Researcher: The target is a DUF5615 domain-containing protein from a Flavobacteriales bacterium, possibly just one domain of it. The site spans a helix face, a neighbouring strand and nearby residues, and the binder is a nanobody.

Target sequence: MRFVADECLDARIIKRLVVDGHDLVVVRTELTGRKDEDVLRITRDRDAMLITEDKDFGELVFRLKAVHAGVVLVRMHGLTGAEQAQRVSQAVKDHGAELLNAFTVITGKRLRIRRG

Starting nanobody: DVQLVESGGGLVQPGGSLRLSCAASGRTSRILMMGWFRQAPGKAREFVVAIYGDIEFDDAVSLEGRFTISRDNAKNTVYLQINSLRPEDTAVYYCASKGPFTTIGSLGPESFGYWGQGTLVTVSS

This is the structural model for those sequences.
């Protein structure tokens, strides 16, 4: 599966998705506060799923249908990076194609998938 | 642009250890990942290890865990610790970096945008 994240996503989640065999691009803007535009452009260009810890950005992107493949929002602040990485890995394995064209929220207690 | 300068190479005996340094300067805010490659005479340049944040990417099976990367963010410097040196580790070691728009799991030399000049490590009895 193809993912795009910004540099704020926990590095352990990023490594785990790479080890699982996913194609993952991290976007770091050198500038300006236009990170959101760069993230969106790269995500669309790659037909990738957005993975983010930013609730407001994730909801806006999905509501505006700014990316085709869907959004994964990670909200696991009480867990270690390793625990978060395991849960993200498991969610992608368990739900696969159900994540496409969906807004998925992963928390410490549950996973929710909302379709269009 | 980013400039990378390696140091620490030299002649060492088998079984010894060596620490290489790579200092980054210029537009260091563009650096997403830093890593080490090596090129033995007559061979292709090969990936050794890289670091993203505090997370290491390596081929520990092939390199038997003998190569460790670390990072000093205050100095924009990464280090390569090489332990239990063997004659086959003889190579020019290159520091390289990735910019902000790249696939993290792609570790071939074509995915790294900036390169140092290299530092020679010679392992001989």
């Amino acid at each position: 599966m193809r993912f795009v994240a910004d540099e704020c996503l926990d590095a352990r989640i990023i490594k785990r998705l790479v080890v699982d065999g996913h194609d993952l691009v991290v976007v770091r803007t050198e500038l300006t506060g236009r990170k959101d535009e760069d993230v969106l452009r790269i995500t669309r260009d790659r037909d990738a799923m957005l993975i983010t810890e930013d609730k407001d950005f994730g909801e806006l992107v999905f509501r505006l249908k700014a990316v085709h493949a869907g959004v994964v929002l990670v909200r696991m602040h009480g867990l270690t990076g390793a625990e978060q990485a395991q849960r993200v890995s498991q969610a992608v394995k368990d739900h696969g194609a159900e994540l496409l064209n969906a807004f998925t929220v992963i928390t410490g207690k549950r996973l929710r998938i909302r379709r269009g | 642009d980013v400039q990378l300068v390696e140091s620490g190479g030299g002649l060492v005996q088998p079984g010894g250890s060596l620490r290489l340094s790579c200092a980054a300067s210029g537009r260091t805010s563009r650096i997403l990942m830093m890593g080490w490659f090596r090129q033995a005479p007559g061979k292709a340049r090969e990936f050794v290890v890289a670091i993203y944040g505090d997370i290491e990417f390596d081929d520990a099976v092939s390199l038997e865990g003998r190569f460790t990367i670390s990072r000093d963010n205050a100095k924009n410097t990464v280090y390569l610790q090489i332990n239990s040196l063997r004659p086959e580790d003889t190579a020019v070691y290159y520091c390289a970096s990735k910019g902000p728009f790249t696939t993290i799991g792609s570790l071939g030399p074509e995915s790294f945008g900036y390169w140092g000049q290299g530092t020679l490590v010679t392992v001989s009895s």

Modeller: All structures and outcomes here are computed, not measured, with each edit's effect inferred from how a prediction model rates the interface. Numbering runs sequentially along each chain, without an antibody scheme.

Researcher: Each candidate alters the nanobody and is compared with the current lead, initially the starting design. What does Ile104→Glu do? This CDR3 isoleucine rests against target Ile14, Val18 and Val26 and shares a backbone hydrogen bond with Leu24.

Modeller: It is predicted to weaken binding greatly and is dropped. No reliable pose emerges, probably because burying a charge among hydrophobic side chains is costly.

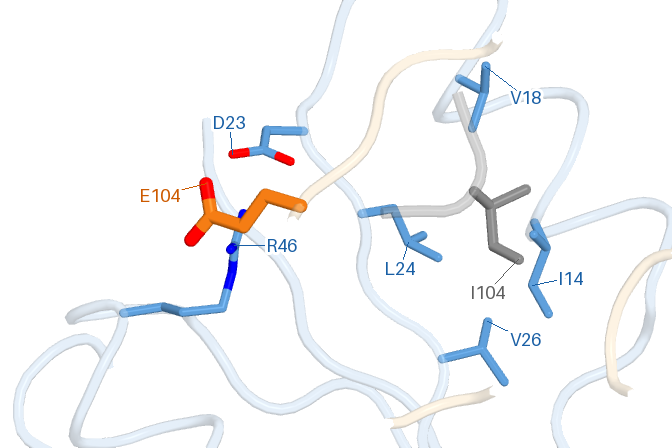
Ile104→Glu laid onto the earlier pose near target Ile14, Val18 and Val26, with the old side chain gray, the new one orange and target residues blue. In every panel, a dashed line is a polar contact in that particular model; a bond that most other predictions lack is treated as absent in the text.

Researcher: And Phe101→Val + Thr103→Ala in CDR3? Phe101 lies against target Val27, Asp38 and Ile42, while Thr103 only grazes Asp23, Leu24, Val25 and Arg46.

Modeller: This is a better predicted binder and becomes the current lead. Val101 keeps target Val27 and Ile42 but leaves Asp38, and Ala103 no longer brushes Arg46. Backbone hydrogen bonds appear from binder Ser29 to target Arg28 and between binder Thr102 and target Val26. Smaller side chains may let the loop settle against the strand, though neither edit can be credited alone.

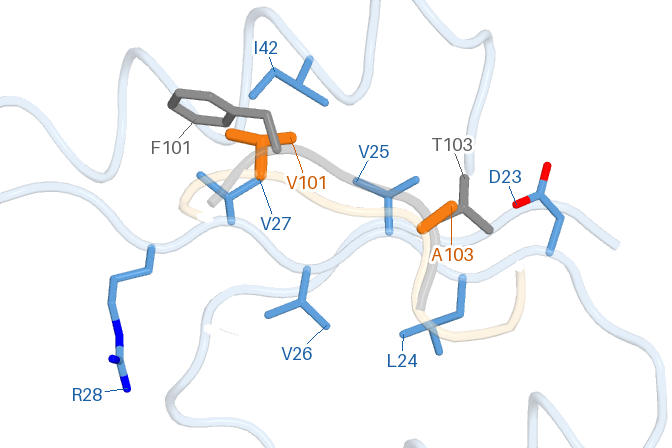
Phe101→Val + Thr103→Ala beside target Asp23 through Arg28 and Ile42.

Researcher: What about Pro100→Trp? The CDR3 proline makes a backbone hydrogen bond with target Arg28.

Modeller: That is expected to reduce affinity, so proline stays. Tryptophan retains the bond and adds packing on target Val27, Arg28 and Asp38. Those contacts don't explain the decline; perhaps proline's rigidity helps shape the loop.

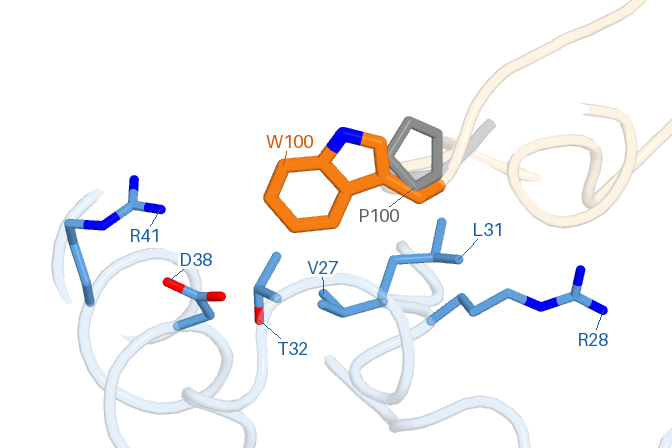
Pro100→Trp with target Val27, Arg28 and Asp38.

Researcher: In CDR1, Arg27 forms a salt bridge with target Glu30. How does Arg27→Trp fare?

Modeller: It is a far poorer predicted binder, and arginine is kept. The model cannot place this candidate with confidence. Tryptophan cannot supply the charge pairing, and its bulk might also disturb the loop.

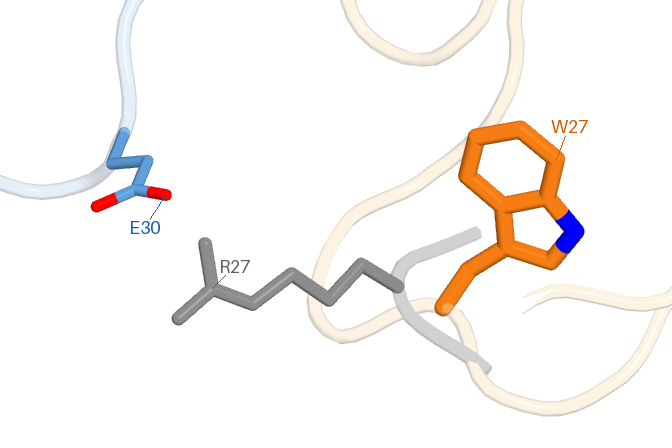
Arg27→Trp overlaid on the earlier pose, next to target Glu30.

Researcher: What happens with Val101→Tyr, where the valine touches target Val27 and Ile42?

Modeller: Binding is predicted to diminish, so Val101 remains. Tyrosine holds both contacts and adds a hydrogen bond to target Asp38. Together with the earlier move away from phenylalanine, this suggests that a compact side chain suits the spot better than an aromatic ring.

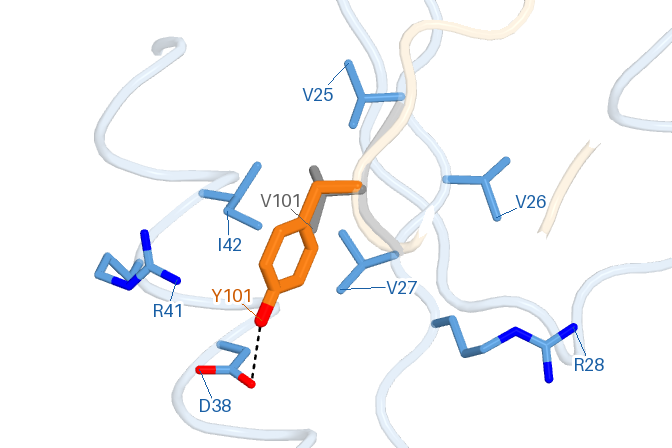
Val101→Tyr among target Val27, Asp38 and Ile42.

Researcher: Gly105 in CDR3 makes only glancing contact with target Val18 and Leu24. What does Gly105→Asp bring?

Modeller: It is predicted to impair binding and is set aside. The aspartate presses against target Val18 and Asp23 and hydrogen-bonds to the Leu24 backbone. However, it puts a negative charge close to that of Asp23, and repulsion plausibly outweighs the gains.

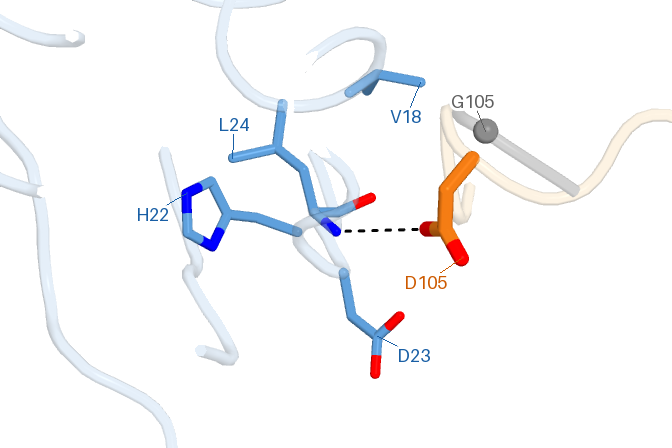
Gly105→Asp near target Val18, Asp23 and Leu24.

Researcher: How about Tyr52→Trp in CDR2? The tyrosine sits against target Ala11, Ile14 and Val26.

Modeller: Affinity is expected to fall sharply, and Tyr52 stays. There is no dependable pose to inspect, but the larger double ring may not fit where the target's helix meets its strand.

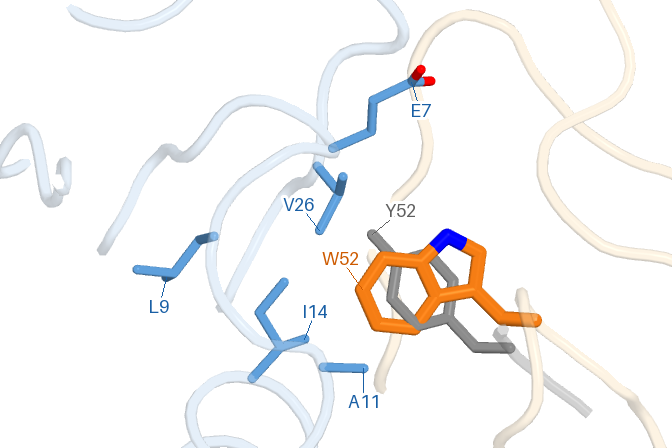
Tyr52→Trp with target Ala11, Ile14 and Val26.

Researcher: Also in CDR2, what of Asp54→Glu + Phe57→Leu? Asp54 has a salt bridge to target Arg12, and Phe57 covers Lys15 and Val18.

Modeller: The pair makes a poorer predicted binder and is not carried forward. Glu54 finds no stable contact, while Leu57 keeps target Lys15 but loses Val18. Either loss could be responsible. Preserving charge or hydrophobic character does not necessarily preserve the geometry a contact needs.

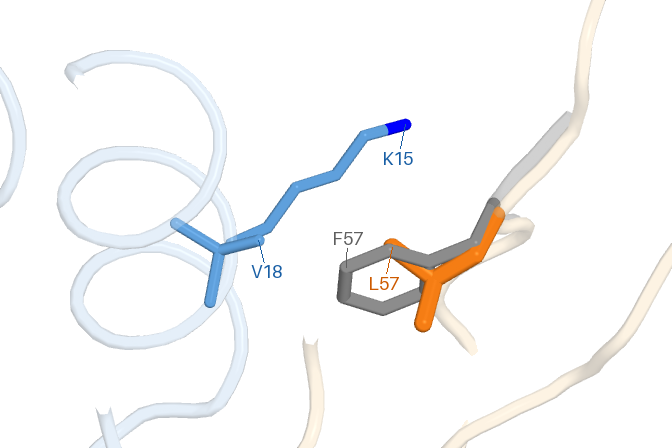
Phe57→Leu beside target Lys15 and Val18.

Researcher: Leu32 in CDR1 leans on target Val26 and Arg28. What follows from Leu32→Tyr?

Modeller: It is predicted to diminish binding substantially, so leucine is retained. Tyr32 keeps both contacts and reaches target Glu7, but binder Tyr52 loses its packing on target Val26. The new ring seems to crowd a neighbour away from their shared hydrophobic patch.

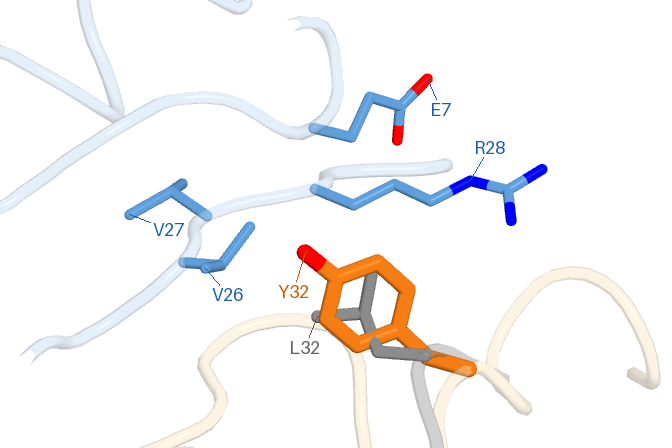
Leu32→Tyr near target Glu7, Val26 and Arg28.

Researcher: And next door, Ile31→Glu? The isoleucine's contact is a backbone hydrogen bond to target Arg28.

Modeller: This candidate is a much poorer predicted binder, with no trustworthy pose, and Ile31 stays. A backbone bond doesn't explain that, since glutamate could make it too. The isoleucine side chain may help hold CDR1 in shape.

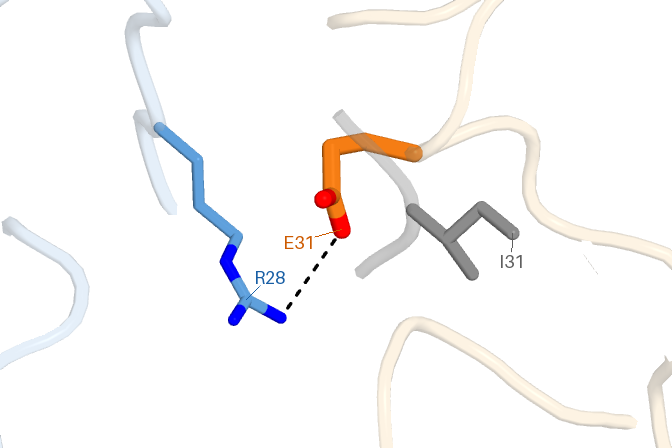
Ile31→Glu alongside target Arg28.

Researcher: What does Ile104→Val do? Again, the isoleucine meets target Ile14, Val18 and Val26, with a backbone bond to Leu24.

Modeller: It is predicted to strengthen binding, and the current lead now carries Val104. All those contacts persist, so they don't account for the gain. Valine stays hydrophobic and branched near the backbone, and being a carbon smaller, it may fit more comfortably.

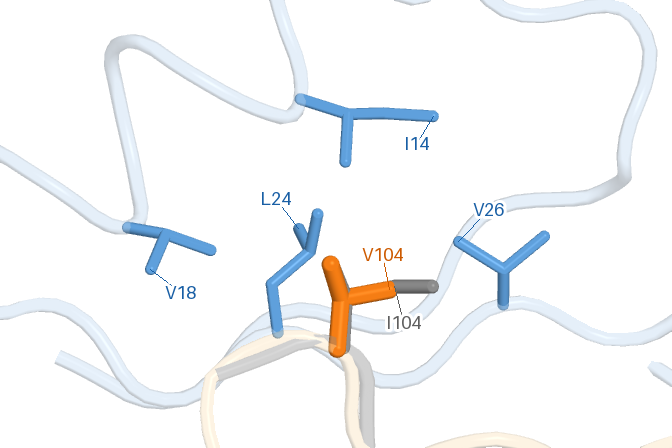
Ile104→Val with target Ile14, Val18, Leu24 and Val26.

Researcher: What about Ile55→Val in CDR2, where isoleucine lies along target Ala11, Arg12 and Lys15?

Modeller: This is expected to enhance affinity and joins the current lead. Valine touches the same residues, and binder Ile31 regains its backbone hydrogen bond to target Arg28, which had lapsed in the preceding lead. A shorter side chain on the helix may let the whole nanobody seat better.

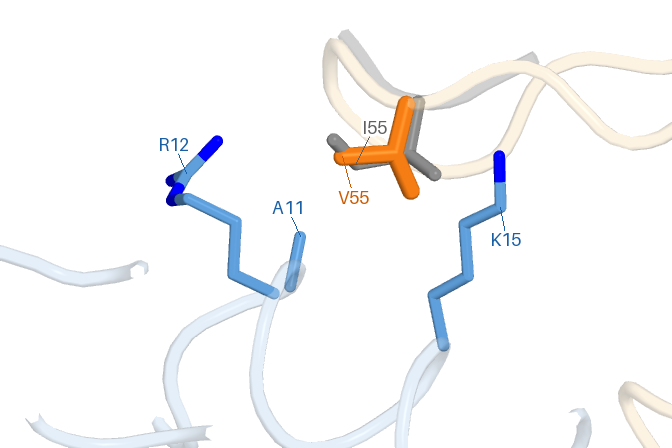
Ile55→Val against target Ala11, Arg12 and Lys15.

Researcher: How does Val55→Gly + Thr102→Ile compare? Val55 contacts target Ala11, Arg12 and Lys15, and Thr102 pairs its backbone with that of Val26.

Modeller: The combination is predicted to impair binding severely and is discarded. Its pose is too uncertain to read. Glycine removes the side chain that meets the helix, and isoleucine replaces a hydroxyl with hydrophobic bulk. Either could matter, and their effects cannot be separated.

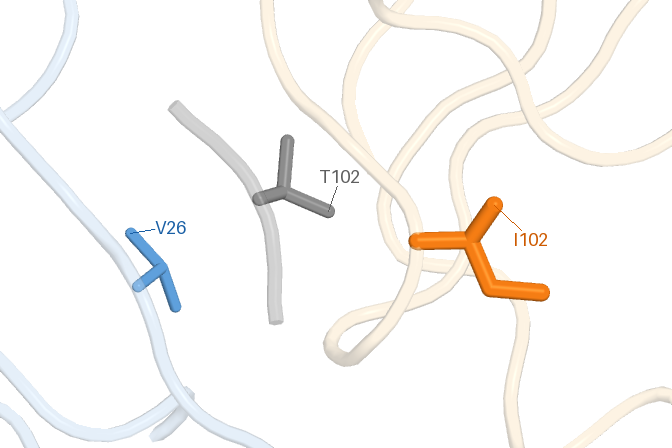
Thr102→Ile superimposed on the earlier pose, by target Val26.

Researcher: And Val104→Leu? Valine packs against target Ile14, Val18 and Val26 and bonds through its backbone to Leu24.

Modeller: Leucine gives a poorer predicted binder, so Val104 holds. It keeps the backbone bond and the contacts with target Ile14 and Val26, but loses Val18. Leucine branches farther from the backbone than valine or isoleucine, so shape appears to count as well as hydrophobicity.

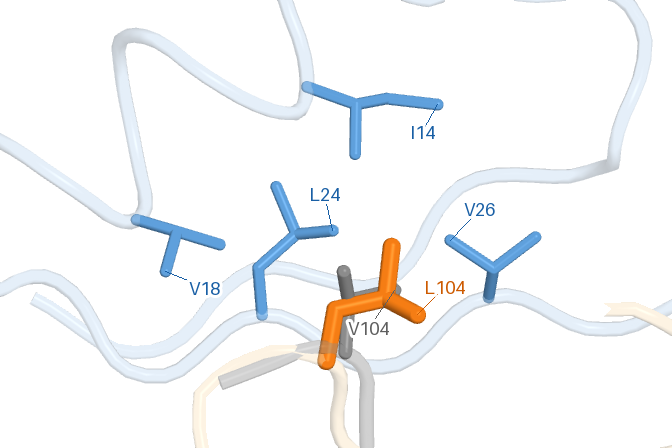
Val104→Leu among target Ile14, Val18, Leu24 and Val26.

Researcher: What does Thr102→Asn do, given threonine's backbone hydrogen bond with target Val26?

Modeller: It is predicted to weaken binding, and threonine is kept. The bond survives, but neighbouring binder Val101 comes away from target Val27 and Ile42. Threonine favors an extended backbone and may help position that neighbour, although the isoleucine candidate leaves open whether branching alone is enough.

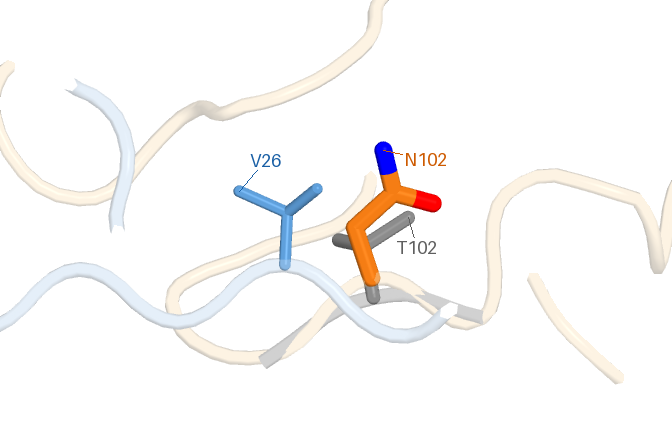
Thr102→Asn next to target Val26.

Researcher: What about Leu32→Tyr + Val55→Tyr? Leu32 touches target Val26 and Arg28, and Val55 touches Ala11, Arg12 and Lys15.

Modeller: This is expected to reduce affinity markedly, and neither edit is adopted. No convincing pose is found. Tyr32 alone was already very unfavorable in an earlier lead and could explain the result, so little can be concluded about Tyr55.

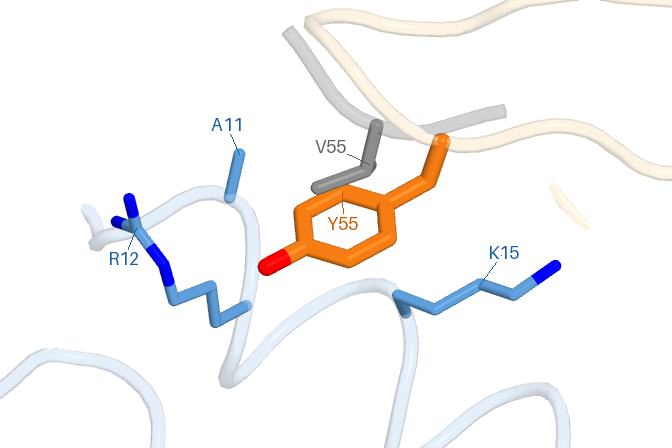
Val55→Tyr with target Ala11, Arg12 and Lys15.

Researcher: And Glu56→Asp + Val104→Leu? Glu56 in CDR2 makes a backbone hydrogen bond to target Lys15. Val104 has its packing on Ile14, Val18 and Val26 and its bond to Leu24.

Modeller: Binding is predicted to diminish, leaving the current lead unchanged. Asp56 keeps the hydrogen bond and adds a salt bridge with target Lys15, while Leu104 again loses only Val18. Leucine alone was unfavorable too, so it is the likely cause. The salt bridge doesn't rescue the pair, and its own value remains unknown.

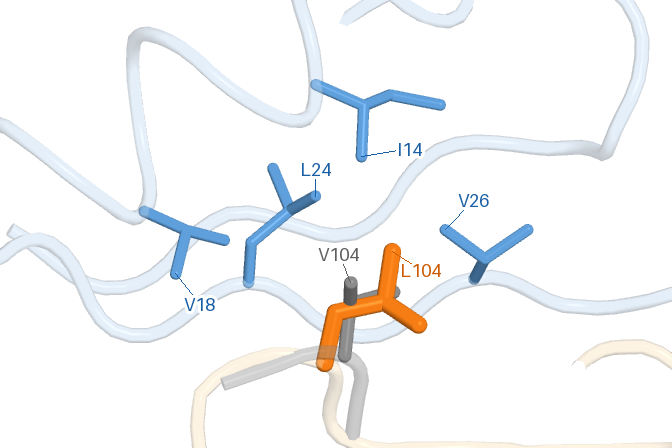
Val104→Leu beside target Ile14, Val18, Leu24 and Val26.

Researcher: Which design comes out best overall?

Modeller: The one carrying Ile55→Val + Phe101→Val + Thr103→Ala + Ile104→Val. It is a far better predicted binder than the start, with a confidently modelled interface.

Final nanobody: DVQLVESGGGLVQPGGSLRLSCAASGRTSRILMMGWFRQAPGKAREFVVAIYGDVEFDDAVSLEGRFTISRDNAKNTVYLQINSLRPEDTAVYYCASKGPVTAVGSLGPESFGYWGQGTLVTVSS

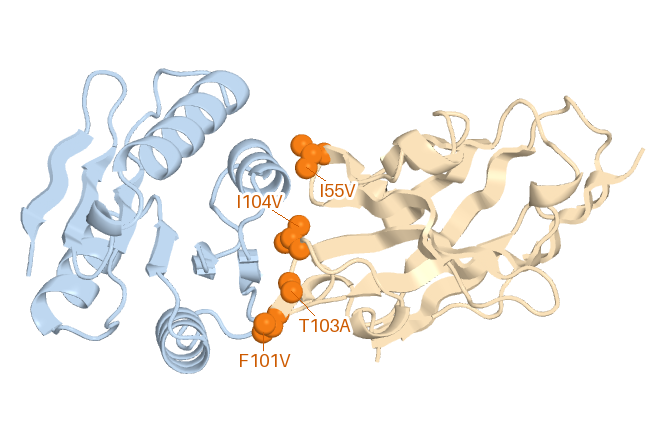
The whole final complex, with the target pale blue, the binder pale orange and side chains that differ from the start as orange spheres.

Researcher: So what does this target want from a binder?

Modeller: The predictions favor compact hydrophobic side chains around a CDR3 whose backbone pairs with the target strand. Binder Pro100, Thr102 and Val104 supply those bonds, to target Arg28, Val26 and Leu24 respectively. Valine is preferred at binder position 104 against target Ile14, Val18 and Val26, at 101 against Val27 and Ile42, and at 55 against the helix. Binder Leu32 and Tyr52 share target Val26 and appear to have little room to grow.

Around that core, the predictions favor keeping binder Asp54 paired with target Arg12 and binder Phe57 over target Lys15 and Val18, although these were only changed together. In CDR1 they favor retaining Ile31 and Arg27, even though the latter's salt bridge is not among the final contacts.

They disfavor charge or leucine at binder position 104, acids at 31 and 105, asparagine at 102, and bulky aromatic replacements at 27, 32, 52, 100 and 101. An added contact is a poor guide here, and a close fit that leaves neighbouring contacts intact appears to matter more.